# Nanobody design against an Acidobacteriota DRBM domain-containing protein

Target, the DRBM domain-containing protein from an Acidobacteriota bacterium: MKMSKVFADFKRINTQCELRRTLEFMIGKTTYRVEVLYCYSNPKSPWSAQAYSESHNAWKCVSNFPWVGERNEEAAIRAALSFLEDLGARRLHRLVA

Starting nanobody binder, numbered sequentially along the chain: QVQLQESGGGLVQPGGSLRLSCAASGLLLKHYSVGWFRQAPGKEREFVAMIRAADGSTDYADSVKGRFTISRDNGKNTVYLQMDSLKPEDTAVYYCAAFRNPFLPFSDERAYGSWGQGTQVTVSS

Predicted complex (target, then binder):
């Protein structure tokens, strides 16, 4: 089951960073929300991401989630997923079925 | 507990070379963009170099471009700063840190956290 997409407004960044996409993944039994950000402060590598996990019907920031500044959106998404896998989260594409 | 530890500083003659190391415990550096900064006596901390998490691309301050090379060895959980053609103006305490705030430029020290304690580099005849 997938959560609906959520769009956020980053008011405190005052155009420094935009939410471009929200992606939801289930890895193992945990649902993660990855927010893909475009940050104008680093125009040569503006792509970053933040992650949240669902726990007890609430979204919590993933602890120590690495902030990146990548040159393309796919790189930021891959960096986020790589970190989530190393936290012991199960990868979406590695199946036993 | 996250800790970064710089090493490899020392005294060297002008034109000499040093390699600084930034070793981490409590986190895997392969997931982080890492920067080197330096602070000379009486000056503000200034950006030296950075290496990006995903593609390993780099940026350098103009004052060190062509002379310094940042690199990463994920197997040793370590980032290096190879410093060649050293000049007296390179004398400073060198710090490494992990990028933490995408709302600030890579060259802004406020964009970084998990700072090491620093290692002294002295270039004198």
């Amino acid at each position: 089951m997938k959560m609906s997409k959520v769009f956020a407004d980053f008011k405190r960044i005052n155009t420094q960073c935009e939410l471009r996409r929200t992606l939801e993944f289930m890895i193992g039994k945990t649902t993660y929300r990855v927010e893909v950000l475009y940050c104008y402060s680093n125009p040569k590598s503006p792509w970053s991401a933040q992650a949240y996990s669902e726990s007890h019907n609430a979204w919590k920031c993933v602890s120590n989630f690495p902030w990146v500044g990548e040159r393309n959106e796919e790189a930021a998404i891959r960096a986020a997923l790589s970190f989530l896998e190393d936290l012991g989260a199960r990868r979406l594409h590695r199946l036993v079925a | 507990q996250v800790q970064l530890q710089e090493s490899g500083g020392g005294l060297v003659q002008p034109g000499g070379s040093l390699r600084l190391s930034c070793a981490a415990s409590g986190l895997l550096l392969k997931h982080y963009s890492v920067g080197w900064f330096r602070q000379a006596p009486g000056k503000e901390r200034e950006f030296v170099a950075m290496i990006r998490a995903a593609d390993g691309s780099t940026d350098y301050a103009d004052s060190v471009k062509g002379r310094f090379t940042i690199s990463r060895d994920n197997g040793k959980n370590t980032v290096y700063l190879q410093m060649d053609s050293l000049k007296p103006e390179d004398t400073a305490v060198y710090y490494c840190a992990a990028f933490r705030n995408p709302f600030l430029p890579f060259s802004d020290e406020r964009a970084y956290g998990s700072w090491g304690q620093g290692t002294q580099v002295t270039v004198s005849s």

All structures and binding outcomes here are computed predictions, not experimental measurements.

## F106Y

The binder's F106, in CDR3, made a backbone hydrogen bond to target N42. With tyrosine there, predicted affinity increased, and this mutant became the parent sequence. Y106 kept the bond, while a few contacts elsewhere disappeared. A hydroxyl may suit this polar target loop, but the contacts did not explain the gain.

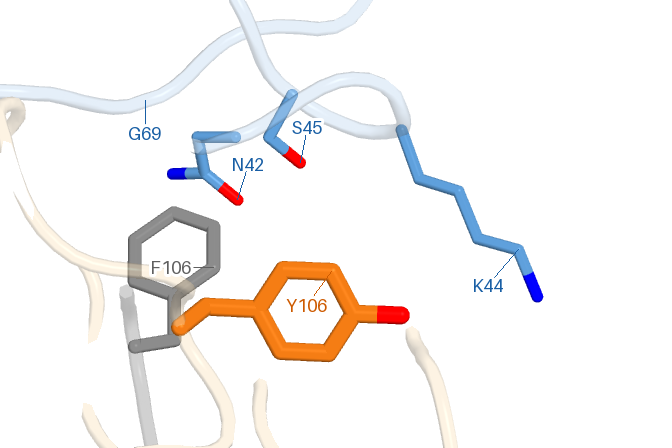
F106Y beside target N42, K44 and S45, with the old side chain gray, the new one orange and target residues blue. Dashes in these pictures mark polar contacts in a single prediction; the description keeps to bonds found in a majority of the models.

## F103R

F103 in CDR3 packed against target Q16, C17, C39 and W67, and its backbone bonded to S41. Arginine left predicted binding essentially unchanged and was not kept. It retained C17, W67 and the S41 bond, while binder P102 and L104 gained backbone bonds to target N42. The aromatic ring appeared dispensable.

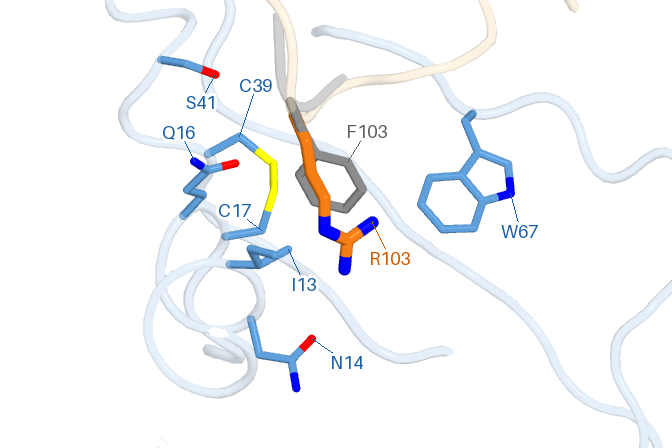
F103R with target Q16, C17, C39, S41 and W67.

## P102G

The neighboring P102 rested against target C39, S48 and W67. The modelled interface deteriorated sharply with glycine. G102 made backbone bonds to target S41 and N42 but lost the packing, and its flexibility probably loosened CDR3.

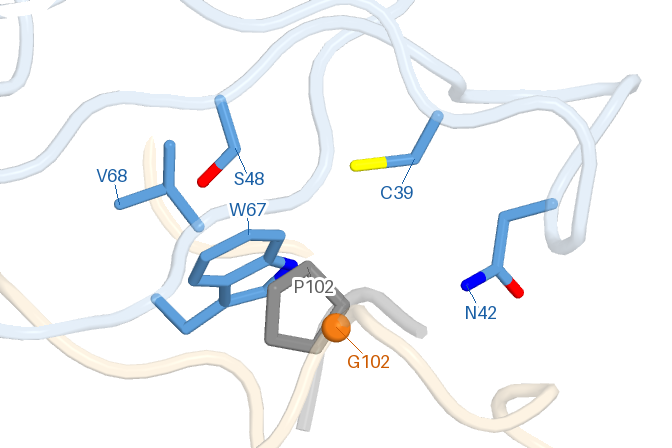
P102G near target C39, N42, S48 and W67.

## R52Y

R52 in CDR2 hydrogen-bonded to target S45 and lay against E70 and R71, despite sharing the latter's charge. The tyrosine mutant was far inferior by the score. Y52 only grazed target K44 and S45, and binder A53 lost its backbone bond to target E70. A rigid ring probably could not reproduce arginine's long polar reach.

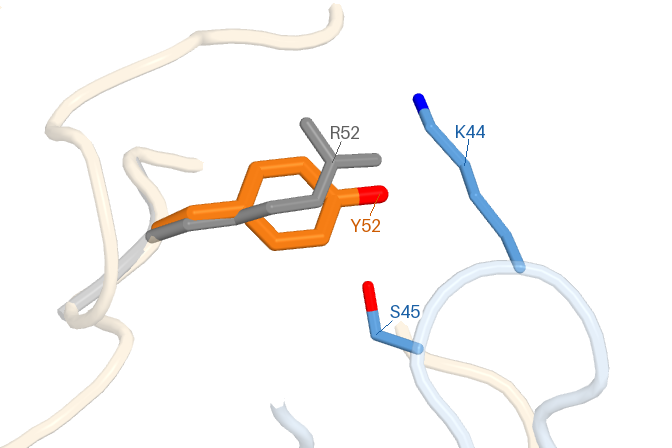
R52Y near target K44 and S45, with the old binder laid onto the new pose.

## Y32F/R52A

Y32 in CDR1 packed against target P66, while R52 contacted target S45, E70 and R71. Changing both greatly reduced predicted binding. F32 still met P66, but A52 hardly reached the target, and binder S57 lost its bond to target R71. Losing arginine was a plausible cause, given R52Y, although neither change was isolated.

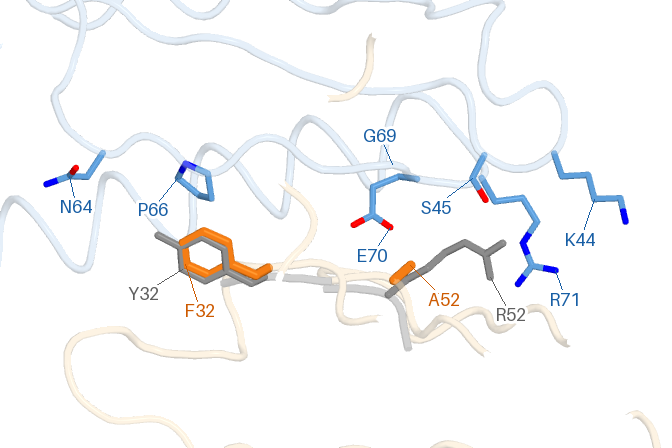
Y32F/R52A with target S45, P66, E70 and R71.

## P102I

Isoleucine replaced the proline that sat against target C39, S48 and W67. Predicted affinity decreased steeply. I102 kept all three contacts and added backbone bonds to target S41 and N42, though binder H31 and F103 each lost a packing partner. Together with P102G, this suggested that proline's compact shape and backbone constraint mattered beyond hydrophobic contact.

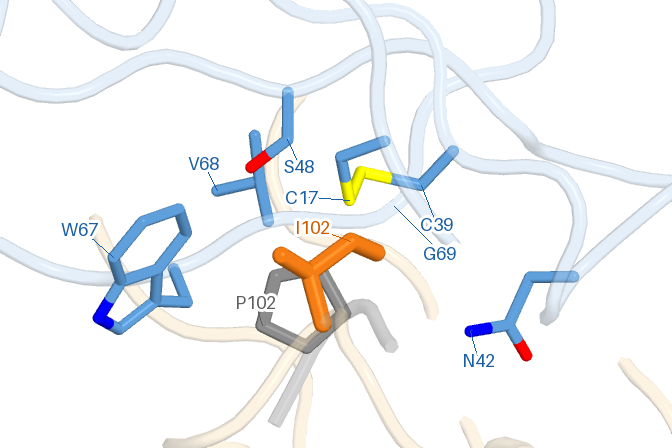
P102I among target C39, N42, S48 and W67.

## A54G

A54 in CDR2 bonded to target E70 through its backbone and packed against E70, A75 and A79. Predicted binding was about the same with glycine, so the parent sequence stayed. G54 lost the packing but kept the E70 bond and added one to target R78, possibly compensating for the missing methyl group.

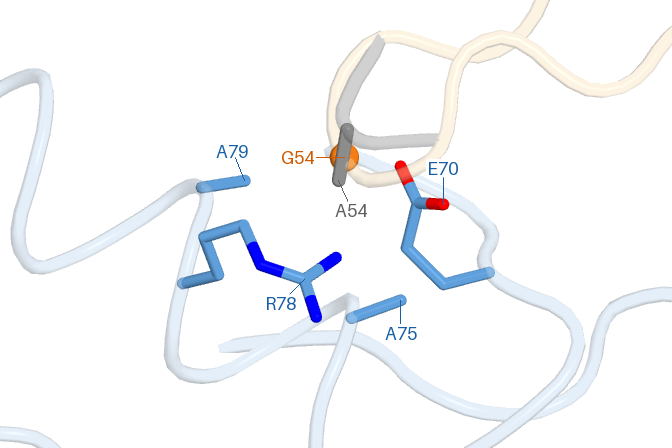
A54G beside target E70, A75, R78 and A79.

## R100F

R100 in CDR3 only brushed target W67. Phenylalanine was computed to be roughly neutral and was not adopted. It made equally little contact, suggesting that this side chain contributed little to the interface.

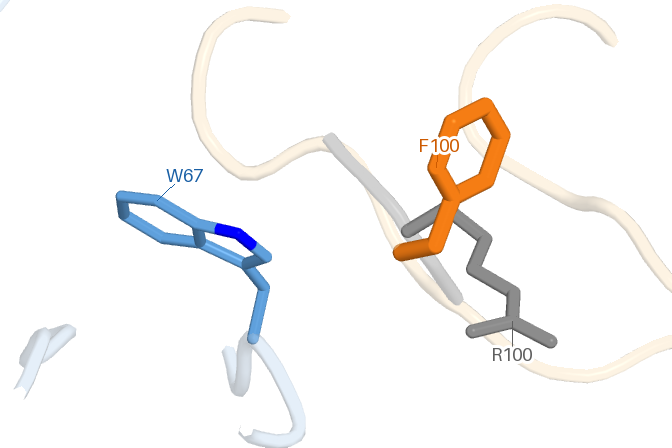
R100F near target W67.

## F99L

F99 in CDR3 packed against target V68. The change to leucine was computed to be unfavorable. L99 still touched V68, so the contacts offered no clear explanation, though the larger, flat ring may have filled the space better.

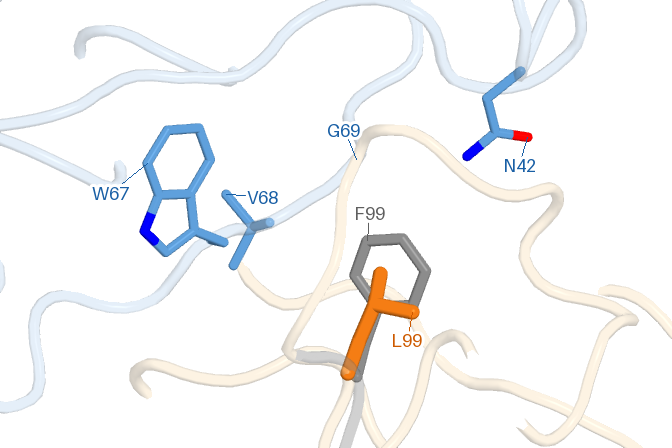
F99L with target W67, V68 and G69.

## Y32D/Y106L

Y32 lay against target P66, and the backbone of Y106 bonded to target N42. Predicted binding was strongly reduced in the double mutant. L106 preserved its bond, but D32 scarcely met P66, and binder A53 lost its bond to target E70. A short, charged side chain probably covered proline poorly, though either change could have contributed.

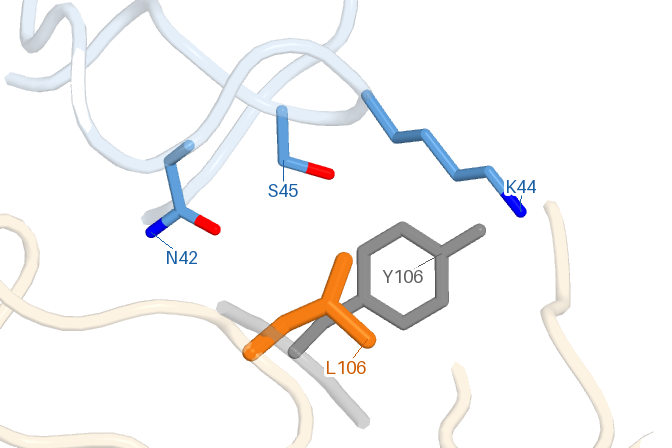
Y106L, one of the two changes, beside target N42, K44 and S45.

## F103R/L104V

F103 packed against target Q16, C17, C39 and W67, whereas L104 made only glancing contact with target S41 and N42. The modelled interface improved, making this mutant the parent sequence. R103 retained Q16, C17 and the backbone bond to S41, while binder V104 and P102 formed backbone bonds to N42. Since F103R alone was neutral, valine probably helped, alone or with arginine, perhaps by restraining the loop.

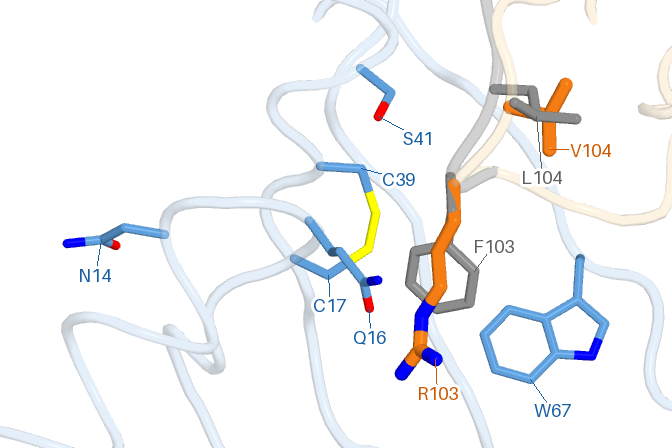
F103R/L104V with target Q16, C17, C39, S41 and W67.

## P105R/Y106G

P105 lightly touched target S41 and N42, while Y106 bonded to N42 and packed against target S45. Predicted affinity decreased for this pair. R105 remained peripheral, and G106 lost both interactions. The lost contacts, a more flexible loop, or both may have been responsible.

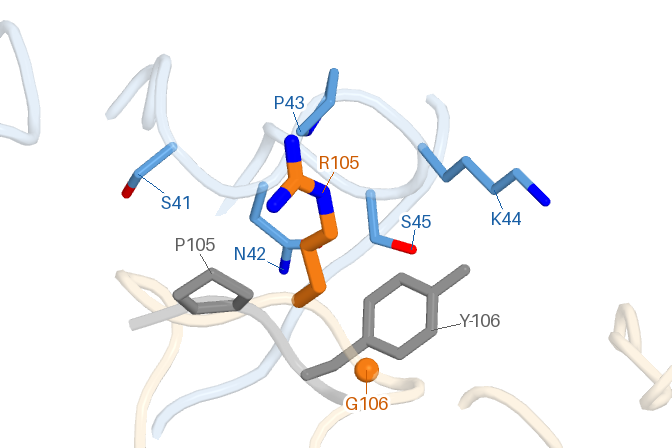
P105R/Y106G along target S41 through S45.

## S33L/R103G

S33 in CDR1 barely reached target G69 and E70. R103 packed against target Q16 and C17, with a backbone bond to S41. The double mutant was superior by the score and became the parent sequence. L33 packed against G69, and G103 kept the S41 bond. Binder R52 gained a bond to the backbone of target K44, binder D59 a salt bridge to K44, and binder V104 a backbone bond to S41. Leucine may have filled a gap while glycine let CDR3 settle, but their effects were not separated.

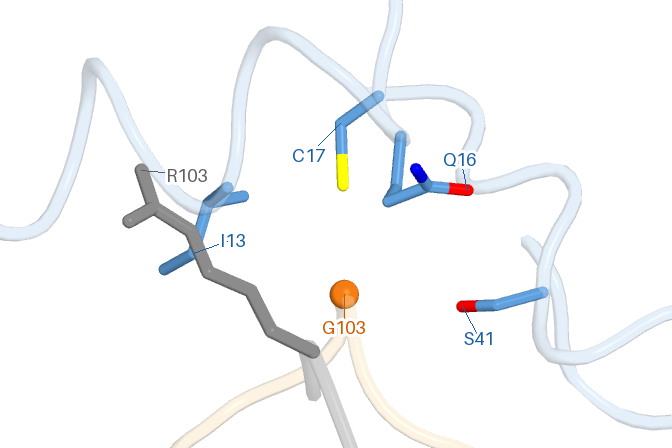
R103G, one of the two changes, near target I13, Q16, C17 and S41.

## L28S/Y32G

In CDR1, L28 skimmed target D86, while Y32 packed against target P66 and bonded to the backbone of N64. This pair was computed to be highly unfavorable. The pose shifted, S28 had no stable contact, and G32 only brushed the target. Binder H31 also lost its P66 packing and D86 bond. Removing both large side chains probably left CDR1 poorly supported.

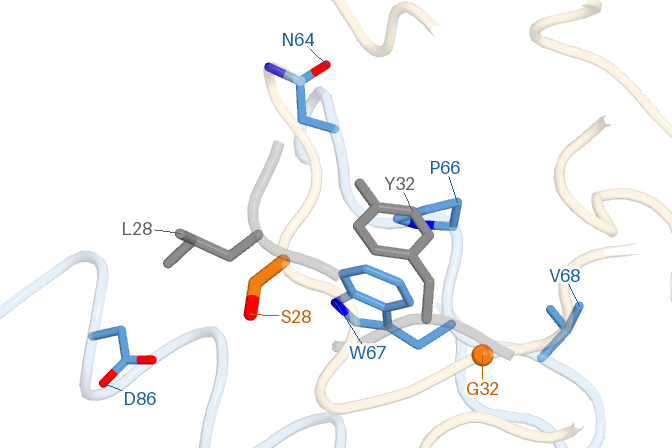
L28S/Y32G with target N64, P66, W67, V68 and D86.

## S57Y

S57 in CDR2 hydrogen-bonded to target R71. With tyrosine, predicted binding was markedly reduced. Y57 lost that bond and merely grazed target K44, while binder L33, A53 and A54 lost contacts with target G69 and E70. The ring was probably too bulky to let CDR2 sit closely.

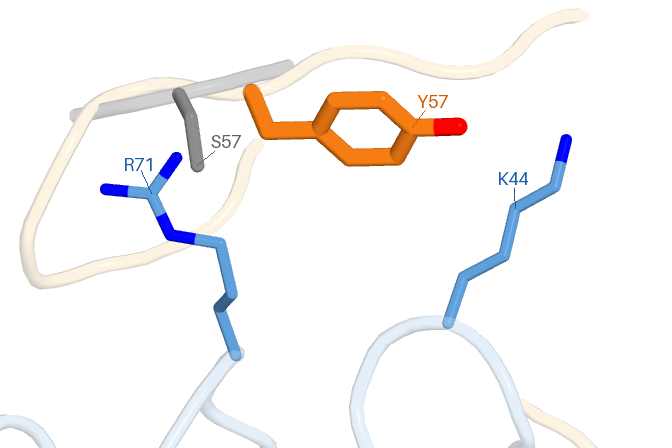
S57Y near target K44 and R71.

## D59L/P105G

D59 in CDR2 formed a salt bridge with target K44, and P105 packed against target S41. The mutant was much inferior by the score. Neither new residue held a steady contact, and the pose moved, bringing binder L28 against target D86, L92 and L95 and breaking binder R52's bonds to target K44 and S45. Losing the charge pair, the proline's rigidity, or both may have displaced the binder.

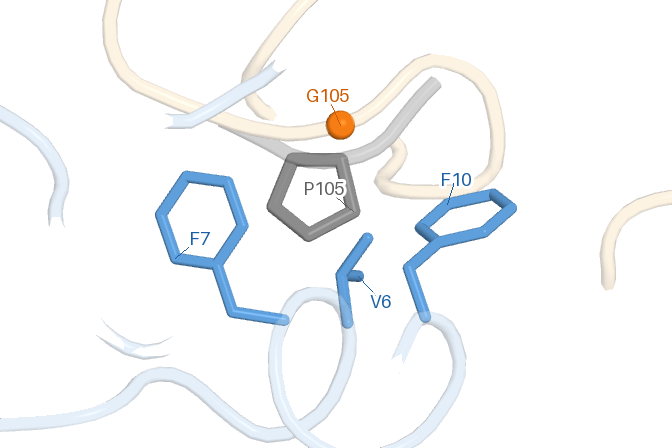
P105G with target V6, F7 and F10, with the old binder laid onto the new pose.

## The final design

The best design carried S33L, F103G, L104V and F106Y relative to the start. It was far superior by the score, and its interface was predicted with confidence.

Final sequence: QVQLQESGGGLVQPGGSLRLSCAASGLLLKHYLVGWFRQAPGKEREFVAMIRAADGSTDYADSVKGRFTISRDNGKNTVYLQMDSLKPEDTAVYYCAAFRNPGVPYSDERAYGSWGQGTQVTVSS

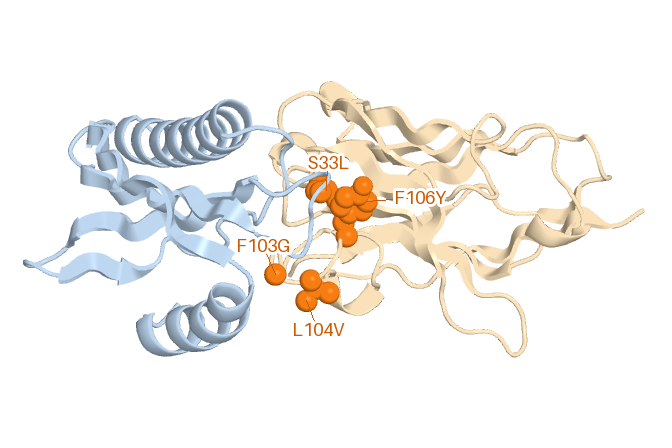
The final complex, with the target pale blue, the binder pale orange and side chains differing from the start as orange spheres.

## What the target wants from a binder

The predictions favored a CDR3 whose backbone hydrogen-bonded to target S41 and N42. Proline was preferred at binder position 102, against target C39, S48 and W67, as were phenylalanine at 99 against target V68 and tyrosine at 106 beside target K44 and S45. Position 103 needed no large side chain, and valine suited 104 in the combinations tried.

In CDR2, the models favored arginine at 52 and a small hydrogen-bonding residue at 57, facing target S45, E70 and R71. Binder D55 and D59 paired with target R71 and K44, though neither was changed alone.

In CDR1, the best model placed Y32 on target P66 and L33 on target G69, with the untested K30 and H31 engaging target D86.

The predictions argued against replacing binder P102 or R52, adding bulk at 57, or shrinking F99. Paired changes also cautioned against removing the ring at 32 or replacing P105. Extra backbone bonds appeared in several inferior mutants, so they were no guarantee of better predicted binding.